# Nanobody design against a marine HMA domain-containing protein

The target was an HMA (heavy-metal-associated) domain-containing protein from a marine metagenome, and the sequence used may be only one domain of it. The binder was a 114-residue nanobody. All structures and effects on binding described here were computed with a model, not measured.

Target sequence: MNQILYVFLLFSIAGCGIPETFLGSSNPNIYTEKIDLPTVQCSACQQTITEGLKELEGVQTTYVNLNEEKVLVKYDKTRITLGDLKQTIGKLGYQAGDAPADEEAYNNLPGCCKLPEDR

Starting nanobody: QVQLVESGGGLVQVGGSLRLSCVVSGSISSINTMGWYRQAPGKRREMVADITSNGDAEYAGSVKGRFTISRDNAKKTSYLQMNNVKPEDTGVYYCRLFYSVSYWGQGTQVTVSS

The predicted pose of the binder on its target:
């Protein structure tokens, strides 16, 4: 009986949660956005997007979720905008929401980072 | 060098309309964000609207439904259509271009009078 209770508690907590670094901020200038990444495929994509966004002034935290095909970005909206984030992801070769990827950057990605039909 | 030149600022009555333009000169990446920021006296500069190269627009909550941003990629120009203006819309409006870093215009004054 006690082991079944522990399993239920673990199951209740085992959701794919947002890291604590993304929890709400009291600073009104800090935003968290989810951006769709419909062309992201593998862990190399995660690393490229995470590193590219972290280079931008105003970006505090980046988390790419491959299963959801999204990136969470915590950023200072007085320094950078959602449009800037999307355009940066596009220049890395990935579609960001409806913003298209740069064609040359996409073509230069490793095979594991391309859509299955382009491999 | 990249230069941004704003135009269209001036005096406008409460409830009136005004259209700002920003022309970008120089060689720029086709993948960029164009935007408009404003600064009222004694306040920090704030984002008003921005727009991606493919036309995805974002607005500050205070201007949603009243202002519209658009761009003409062939002319390297962004436009801010300001409708139903309010006294709190008074300030210096700055054009912005972003690709890796921000480029700024010198600003154009908008004054809303009653």
């Amino acid at each position: 009986m006690n082991q079944i209770l522990y399993v239920f508690l673990l199951f209740s907590i085992a959701g794919c949660g947002i890291p604590e670094t993304f929890l709400g901020s009291s600073n009104p200038n800090i935003y968290t956005e989810k951006i769709d990444l419909p062309t992201v495929q593998c862990s190399a994509c995660q690393q490229t997007i995470t590193e590219g966004l972290k280079e931008l002034e105003g970006v505090q935290t980046t988390y790419v979720n491959l299963n959801e095909e999204k990136v969470l970005v915590k950023y200072d909206k007085t320094r950078i905008t959602l449009g800037d984030l999307k355009q940066t992801i596009g220049k890395l070769g990935y579609q960001a929401g409806d913003a298209p990827a740069d064609e040359e950057a996409y073509n230069n990605l490793p095979g594991c980072c391309k859509l299955p039909e382009d491999r | 060098q990249v230069q941004l030149v704003e135009s269209g600022g001036g005096l406008v009555q409460v409830g009136g309309s005004l259209r700002l333009s920003c022309v970008v000169s120089g060689s720029i990446s086709s993948i960029n964000t164009m935007g408009w920021y404003r600064q009222a006296p004694g306040k920090r500069r704030e984002m008003v609207a921005d727009i991606t190269s493919n036309g995805d627009a974002e607005y500050a909550g205070s201007v949603k439904g009243r202002f519209t941003i658009s761009r003409d990629n062939a002319k390297k120009t962004s436009y801010l259509q300001m409708n139903n203006v309010k006294p709190e819309d008074t300030g210096v409006y700055y054009c912005r271009l972003f690709y890796s870093v921000s480029y700024w215009g010198q600003g154009t004054q908008v004054t809303v009078s009653s």

The site centred on a helical stretch of the target, Leu82 to Lys91, bordered by loop residues Leu56, Thr78 to Thr81 and Asp98 to Asp102. Numbering is sequential along each chain and follows no antibody scheme.

In the starting model, the nanobody's Thr33 and Arg96 held target Asp84 through a hydrogen bond and a salt bridge, with Phe98 packed alongside. Its Asn32 backbone and Ser53 hydrogen-bonded to target Gln87. Each variant carried two nanobody changes and was compared with the baseline, the best design up to that point.

Variant 1. Together, p.Ile31Leu in CDR1 and p.Thr52Gln in CDR2 were predicted to boost binding. Ile31 had rested against target Gln87, Lys91 and Asp102; leucine, which branches farther from the backbone, traded Gln87 for Gly90. The longer Gln52 kept threonine's contacts with target Gly83 and Gln87 and added Lys86. Both may have fitted better over the helix where its glycines leave room, though neither was tested alone. This became the baseline.

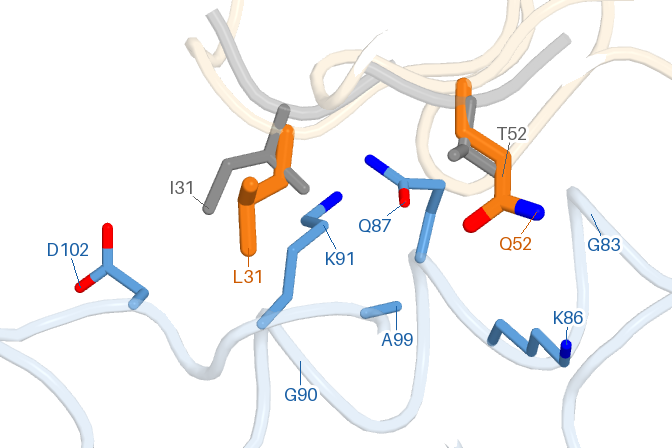
Close-up of p.Ile31Leu and p.Thr52Gln with target Gly83, Lys86, Gln87, Gly90, Lys91 and Asp102, showing old side chains in gray, new ones in orange and target residues in blue. The close-ups each come from a single predicted structure, whose polar contacts are dashed; the text counts only contacts that most of the models share.

Variant 2. The changes p.Ser53Thr in CDR2 and p.Val101Thr in CDR3 were predicted to diminish binding sharply, and the baseline stood. Ser53 had hydrogen-bonded to target Gln87, while Val101 had no consistent contact. The model could not place the variant reliably. Threonine retains serine's hydroxyl, and the contacts did not explain so large a loss.

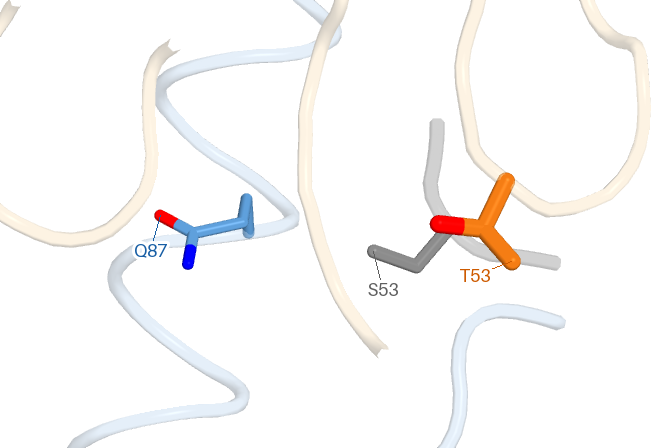
Close-up of p.Ser53Thr with target Gln87.

Variant 3. With p.Gln52Thr and the CDR3 change p.Phe98Glu, the nanobody was far less likely to bind, by the model, and both were dropped. No dependable binding position emerged. Phe98 had packed against target Ile80 and Asp84, so glutamate would replace a hydrophobic ring with a negative charge beside another acid. It was the likelier cause, since Thr52 had been accommodated in the starting design.

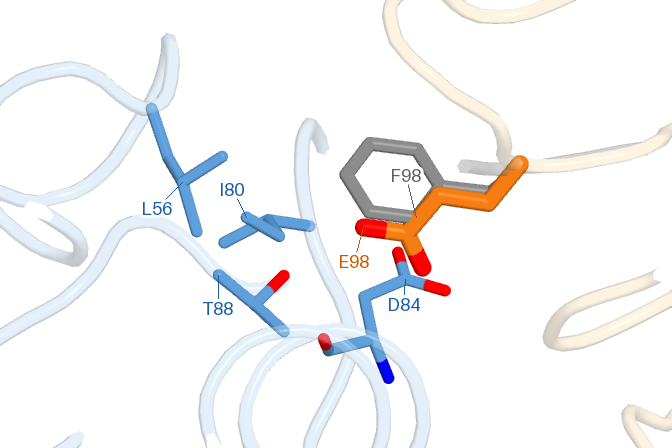
Close-up of p.Phe98Glu, overlaid on the baseline pose, with target Leu56, Ile80, Asp84 and Thr88.

Variant 4. Pairing p.Asp50Phe in CDR2 with p.Phe98Val was predicted to be severely damaging, and neither was kept. Asp50 had hydrogen-bonded to and packed against target Thr81, despite lying near the like charge of Asp84. Phenylalanine would remove that repulsion but also the bond, while valine would cover less of target Ile80. Either could explain why the model found no convincing complex.

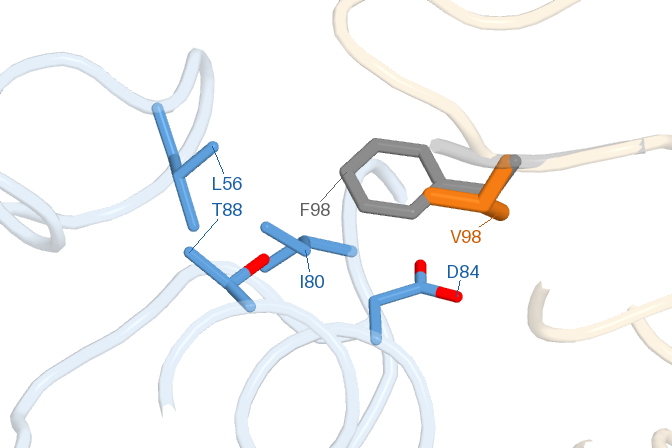
Close-up of p.Phe98Val, overlaid on the baseline pose, with target Leu56, Ile80, Asp84 and Thr88.

Variant 5. The combination of p.Leu31Tyr and p.Phe98Glu was predicted to impair binding greatly and was set aside. The binding position was again uncertain. Tyrosine may have been too bulky for leucine's place against target Gly90, Lys91 and Asp102. However, the suspect glutamate near target Asp84 was also present, so little could be concluded about tyrosine itself.

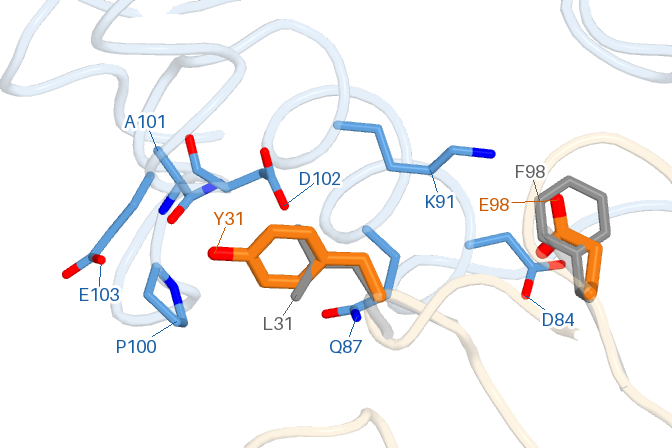
Close-up of p.Leu31Tyr and p.Phe98Glu, overlaid on the baseline pose, with target Asp84, Gln87, Lys91 and Asp102.

Variant 6. Introducing p.Asn54Asp in CDR2 and p.Tyr99Arg in CDR3 was predicted to cause a large loss of binding, leaving the baseline in place. Asn54 had lain against target Pro100, and Tyr99 had only grazed target Lys91. The variant could not be docked with confidence. Charge repulsion was plausible at both positions, with the new aspartate near target Asp98 and the arginine near Lys91.

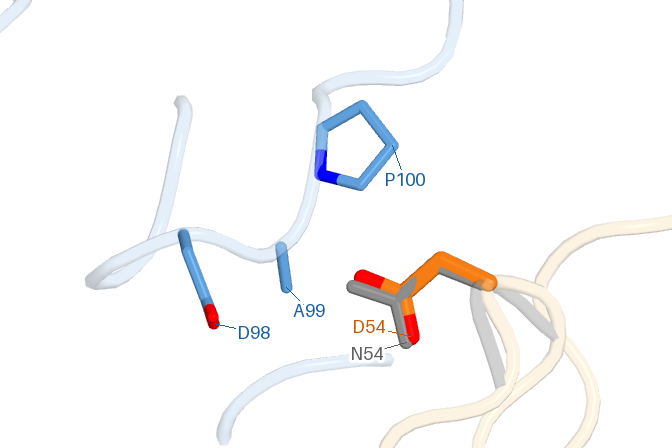
Close-up of p.Asn54Asp, overlaid on the baseline pose, with target Asp98, Ala99 and Pro100.

Variant 7. The changes p.Thr33Ser in CDR1 and p.Gln52Ser left the nanobody much less likely to bind, by the model, and were discarded. No reliable pose remained. Serine could in principle preserve Thr33's hydrogen bond to target Asp84, but lacks the methyl group that helps orient it. At position 52, it would struggle to span target Gly83, Lys86 and Gln87. Shrinking both probably left the interface underfilled.

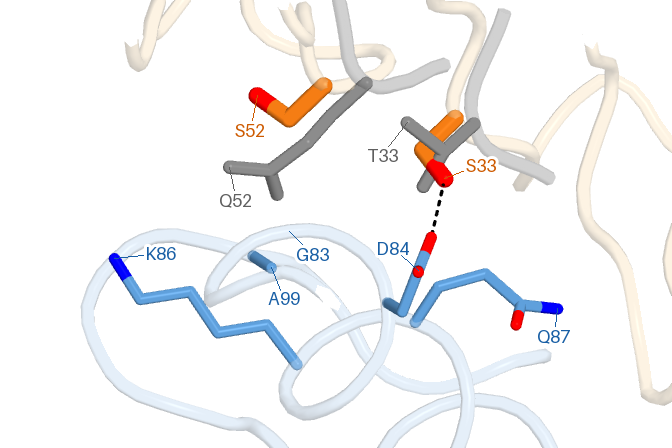
Close-up of p.Thr33Ser and p.Gln52Ser with target Gly83, Asp84, Lys86 and Gln87.

Variant 8. Two arginines, p.Ser53Arg and p.Ser100Arg in CDR3, were predicted to be highly damaging and were not retained. The serines had hydrogen-bonded to target Gln87 and Lys91, respectively, and the model gave no trustworthy placement for the variant. Long side chains may have crowded both spots, and Arg100 would bring a positive charge toward the lysine.

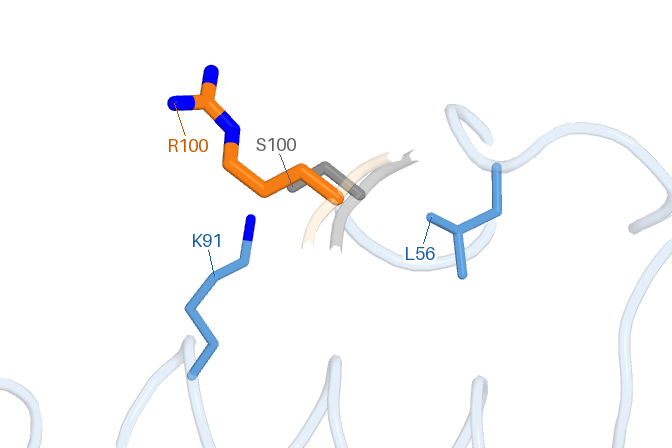
Close-up of p.Ser100Arg with target Leu56 and Lys91.

Variant 9. In CDR1, p.Ser30Ala and p.Leu31Arg were predicted to diminish binding substantially, so the baseline held. Position 30 lost its faint contact with target Asp102. Arg31 formed a salt bridge to Asp102 and a backbone hydrogen bond to target Gln87, but gave up leucine's packing on Gly90 and Lys91. Although Phe98 gained contact with Gln87, the Asn32 backbone bond and Gln52 packing there disappeared, as did Thr33's bond to target Asp84. The new salt bridge apparently could not offset these losses.

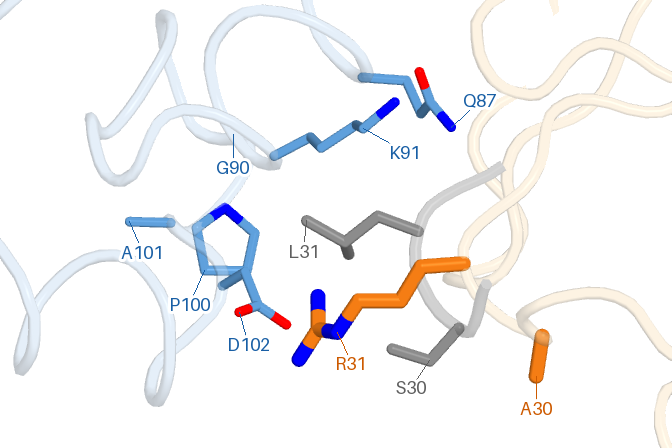
Close-up of p.Leu31Arg and p.Ser30Ala with target Gln87, Gly90, Lys91 and Asp102.

Variant 10. The glutamine pair p.Leu31Gln and p.Tyr99Gln was predicted to impair binding markedly and went no further. Both new residues made backbone hydrogen bonds to target Lys91. Gln31 still packed on Lys91 and Asp102 but left Gly90, while Ser53 and Ser100 lost their bonds to target Gln87 and Lys91. As with arginine, a polar residue at position 31 seemed a poor substitute for leucine's hydrophobic packing.

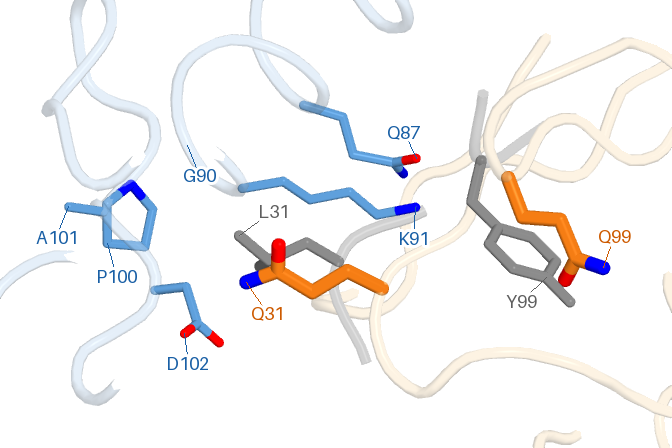
Close-up of p.Leu31Gln and p.Tyr99Gln with target Gln87, Gly90, Lys91 and Asp102.

Variant 11. For p.Asp50Leu with p.Phe98Leu, the model predicted a steep fall in binding, and the baseline was kept. The complex could not be modelled with confidence. Leu50 could not reproduce aspartate's hydrogen bond to target Thr81, and Leu98 lacked the flat ring that had lain against target Ile80 and Asp84. As in variant 4, the two effects could not be separated.

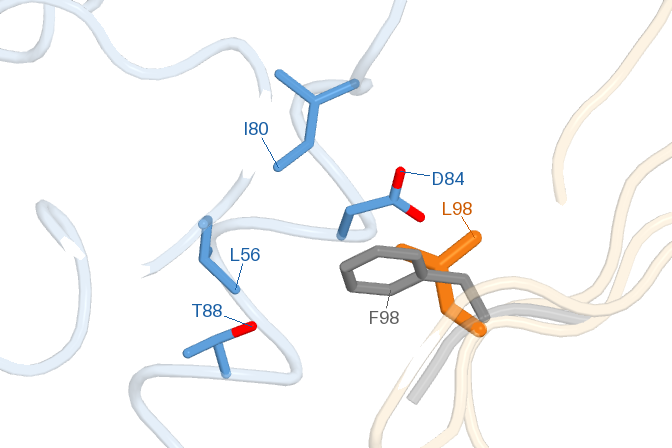
Close-up of p.Phe98Leu, overlaid on the baseline pose, with target Leu56, Ile80, Asp84 and Thr88.

Variant 12. Combining p.Thr33His and p.Ser53Phe was predicted to be strongly damaging, and both were left behind. The model settled on no credible pose. Rings had replaced two small hydroxyl-bearing residues that bonded to target Asp84 and Gln87, and there was probably too little room for them so close to the helix.

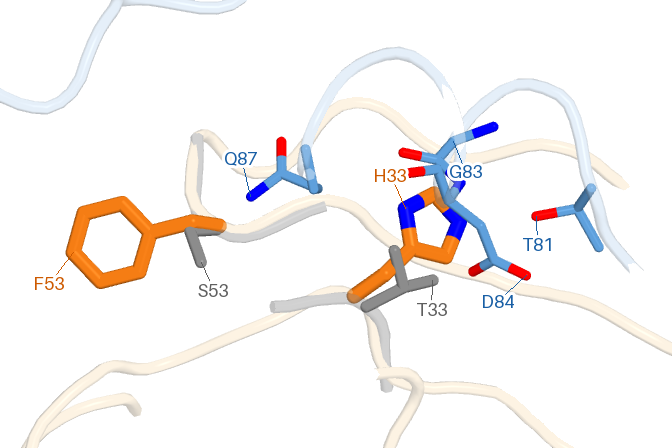
Close-up of p.Thr33His and p.Ser53Phe, overlaid on the baseline pose, with target Thr81, Gly83, Asp84 and Gln87.

Variant 13. The adjacent CDR3 changes p.Tyr99Asn and p.Ser100Gly were predicted to be advantageous. Where Tyr99 had merely brushed target Lys91, Asn99 hydrogen-bonded to it through its backbone. Gly100 gave up serine's bond to Lys91 and lightly touched that residue and target Leu56. Asparagine and glycine both suit tight turns, so the loop may have settled more comfortably; the backbone bond alone had not sufficed in variant 10. Both changes entered the baseline.

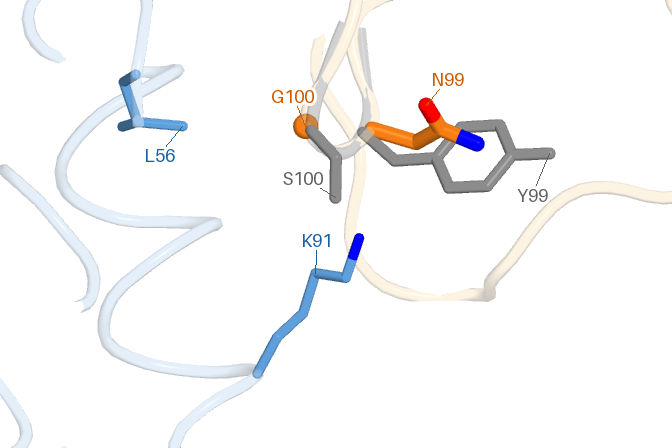
Close-up of p.Ser100Gly and p.Tyr99Asn with target Leu56 and Lys91.

Variant 14. Carrying p.Leu31Ala and the reversion p.Gly100Ser, the nanobody was far less likely to bind, by the model, and the baseline stayed. Ala31 only skimmed target Gln87 and Lys91, losing leucine's packing, and Ser100 made only light contacts. Thr33 switched its hydrogen bond from target Asp84 to Gln87, Asn32 lost its backbone bond to Gln87, and Asp50 lost packing on target Thr81. An added bond from Asn99 to Lys91 did not compensate. Alanine was probably too small, although the reversion may have contributed.

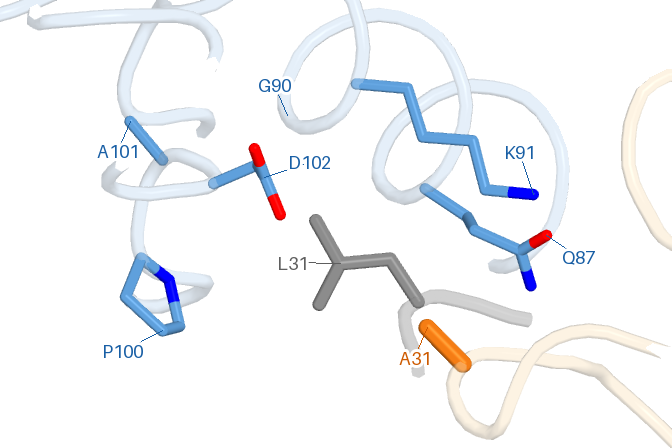
Close-up of p.Leu31Ala with target Gln87, Gly90, Lys91 and Asp102.

Variant 15. Within CDR2, p.Asp50Leu and p.Gln52Asp were predicted to diminish binding drastically and were not adopted. No secure pose was found. Leucine again removed the group that bonded to target Thr81. Gln52 had been packing along the helix and, in this baseline, hydrogen-bonding to target Gln87. Aspartate would offer less reach and add negative charge in the vicinity of target Asp84.

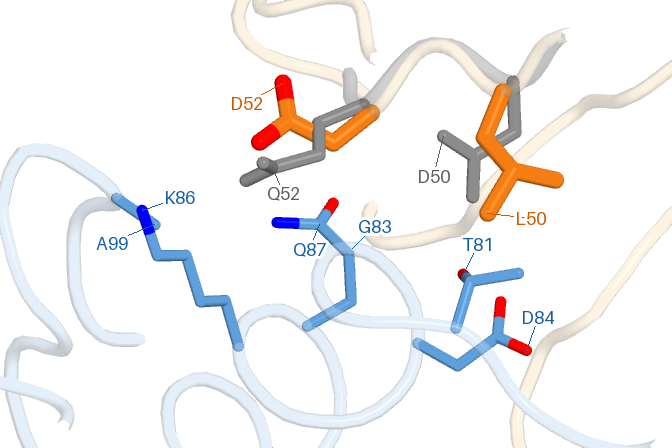
Close-up of p.Gln52Asp and p.Asp50Leu, overlaid on the baseline pose, with target Thr81, Gly83, Asp84, Lys86 and Gln87.

Variant 16. The pair p.Ser53Thr and p.Val101Thr, applied to the current baseline, was predicted to improve binding and was carried forward. Ser53's side-chain and backbone hydrogen bonds to target Gln87 gave way to a light touch, Gln52 lost its bond to Gln87, and Thr101 made no lasting contact. The contacts therefore did not explain the gain. The same pair had fared very poorly in variant 2, before Asn99 and Gly100 were present, suggesting that its effect depended on the CDR3 loop.

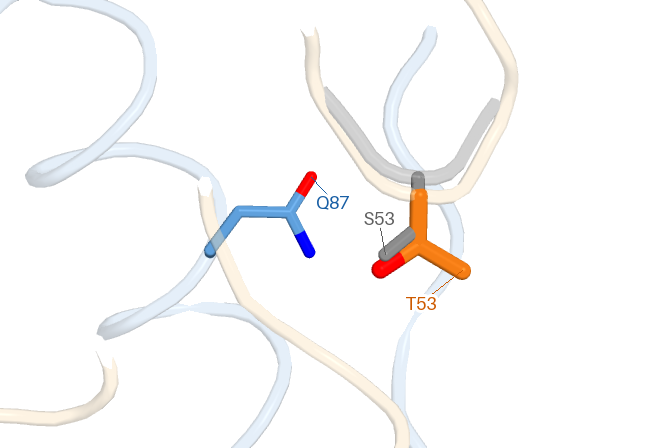
Close-up of p.Ser53Thr with target Gln87.

Variant 17. The CDR1 changes p.Asn32Val and p.Thr33Leu were predicted to impair binding severely, and neither was kept. The model could not position the nanobody with any certainty. Asn32 had only slight contact with target Gln87, but Thr33 had hydrogen-bonded to the target's Asp84 side chain and its backbone at Gly83 and Asp84. Replacing that hydroxyl-bearing residue with a larger, nonpolar one was the more probable cause.

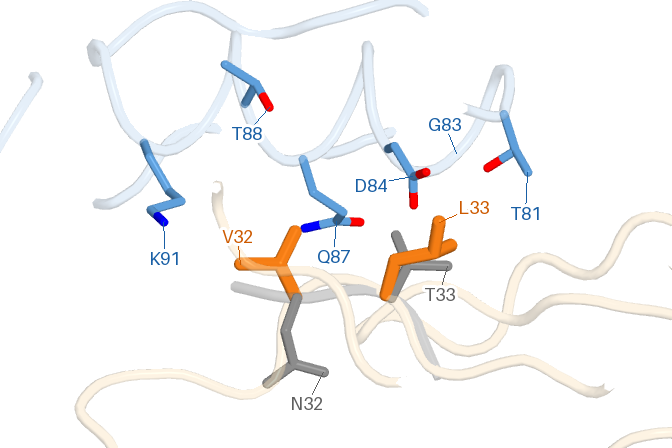
Close-up of p.Thr33Leu and p.Asn32Val, overlaid on the baseline pose, with target Gly83, Asp84, Gln87 and Lys91.

Variant 18. Together, p.Asn32Leu and p.Asp56Asn in CDR2 were predicted to be very damaging, and the baseline was unchanged. Leu32 packed on target Gln87 and Lys91 and bonded to Gln87 through its backbone, while Thr33 and the Thr53 backbone also gained bonds to Gln87. Asn56 replaced a like-charge approach to target Asp98 with packing and a hydrogen bond. Yet Leu31 lost its packing on target Gly90, Lys91 and Asp102. Leu32 may have displaced its neighbour, at a cost greater than all these gains.

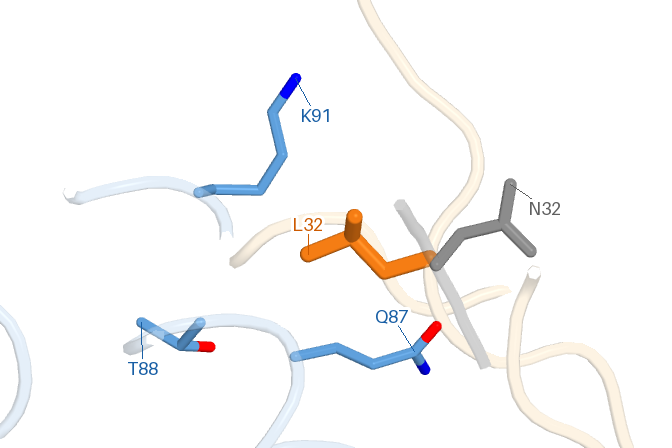
Close-up of p.Asn32Leu with target Gln87, Thr88 and Lys91.

The best design overall was variant 16, which combined p.Ile31Leu, p.Thr52Gln, p.Ser53Thr, p.Tyr99Asn, p.Ser100Gly and p.Val101Thr. Its interface was modelled with confidence, and it was predicted to bind far better than the starting nanobody.

Final nanobody: QVQLVESGGGLVQVGGSLRLSCVVSGSISSLNTMGWYRQAPGKRREMVADIQTNGDAEYAGSVKGRFTISRDNAKKTSYLQMNNVKPEDTGVYYCRLFNGTSYWGQGTQVTVSS

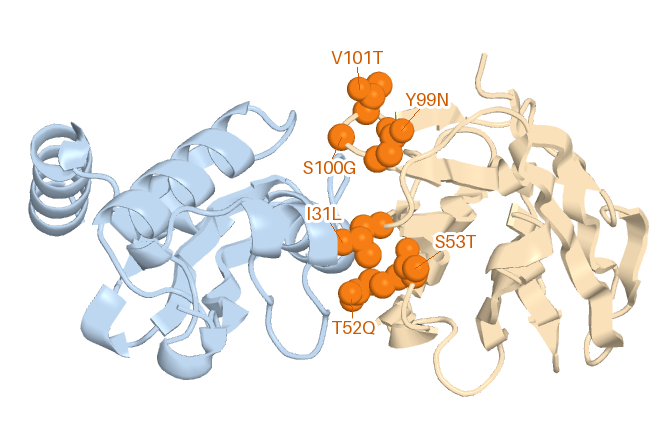
The whole final complex, with the target in pale blue, the nanobody in pale orange and side chains that differ from the start as orange spheres.

The predictions favored a binder organized around target Asp84, with a small hydroxyl-bearing residue at nanobody position 33 (Thr), a positive partner at 96 (Arg) and an aromatic ring at 98 (Phe) that also covered target Ile80. Along the helix, they favored a medium-sized hydrophobic residue at 31 (Leu) against target Gly90 and Lys91 and nearby Asp102, and a long neutral one at 52 (Gln) across Gly83, Lys86 and Gln87. Asp50 supplied a hydrogen bond to target Thr81, and a compact Asn99–Gly100 segment suited the region by target Lys91. Position 53 did best with serine or threonine, depending on context.

Because changes came in pairs, these preferences remained inferences. The predictions argued against bulky residues at nanobody positions 33 and 53, hydrophobic replacements for Asp50, smaller or acidic ones for Phe98, and arginine at 99 or 100. They also disfavored gaining hydrogen bonds or a salt bridge at the expense of Leu31's packing or Thr33's hold on target Asp84.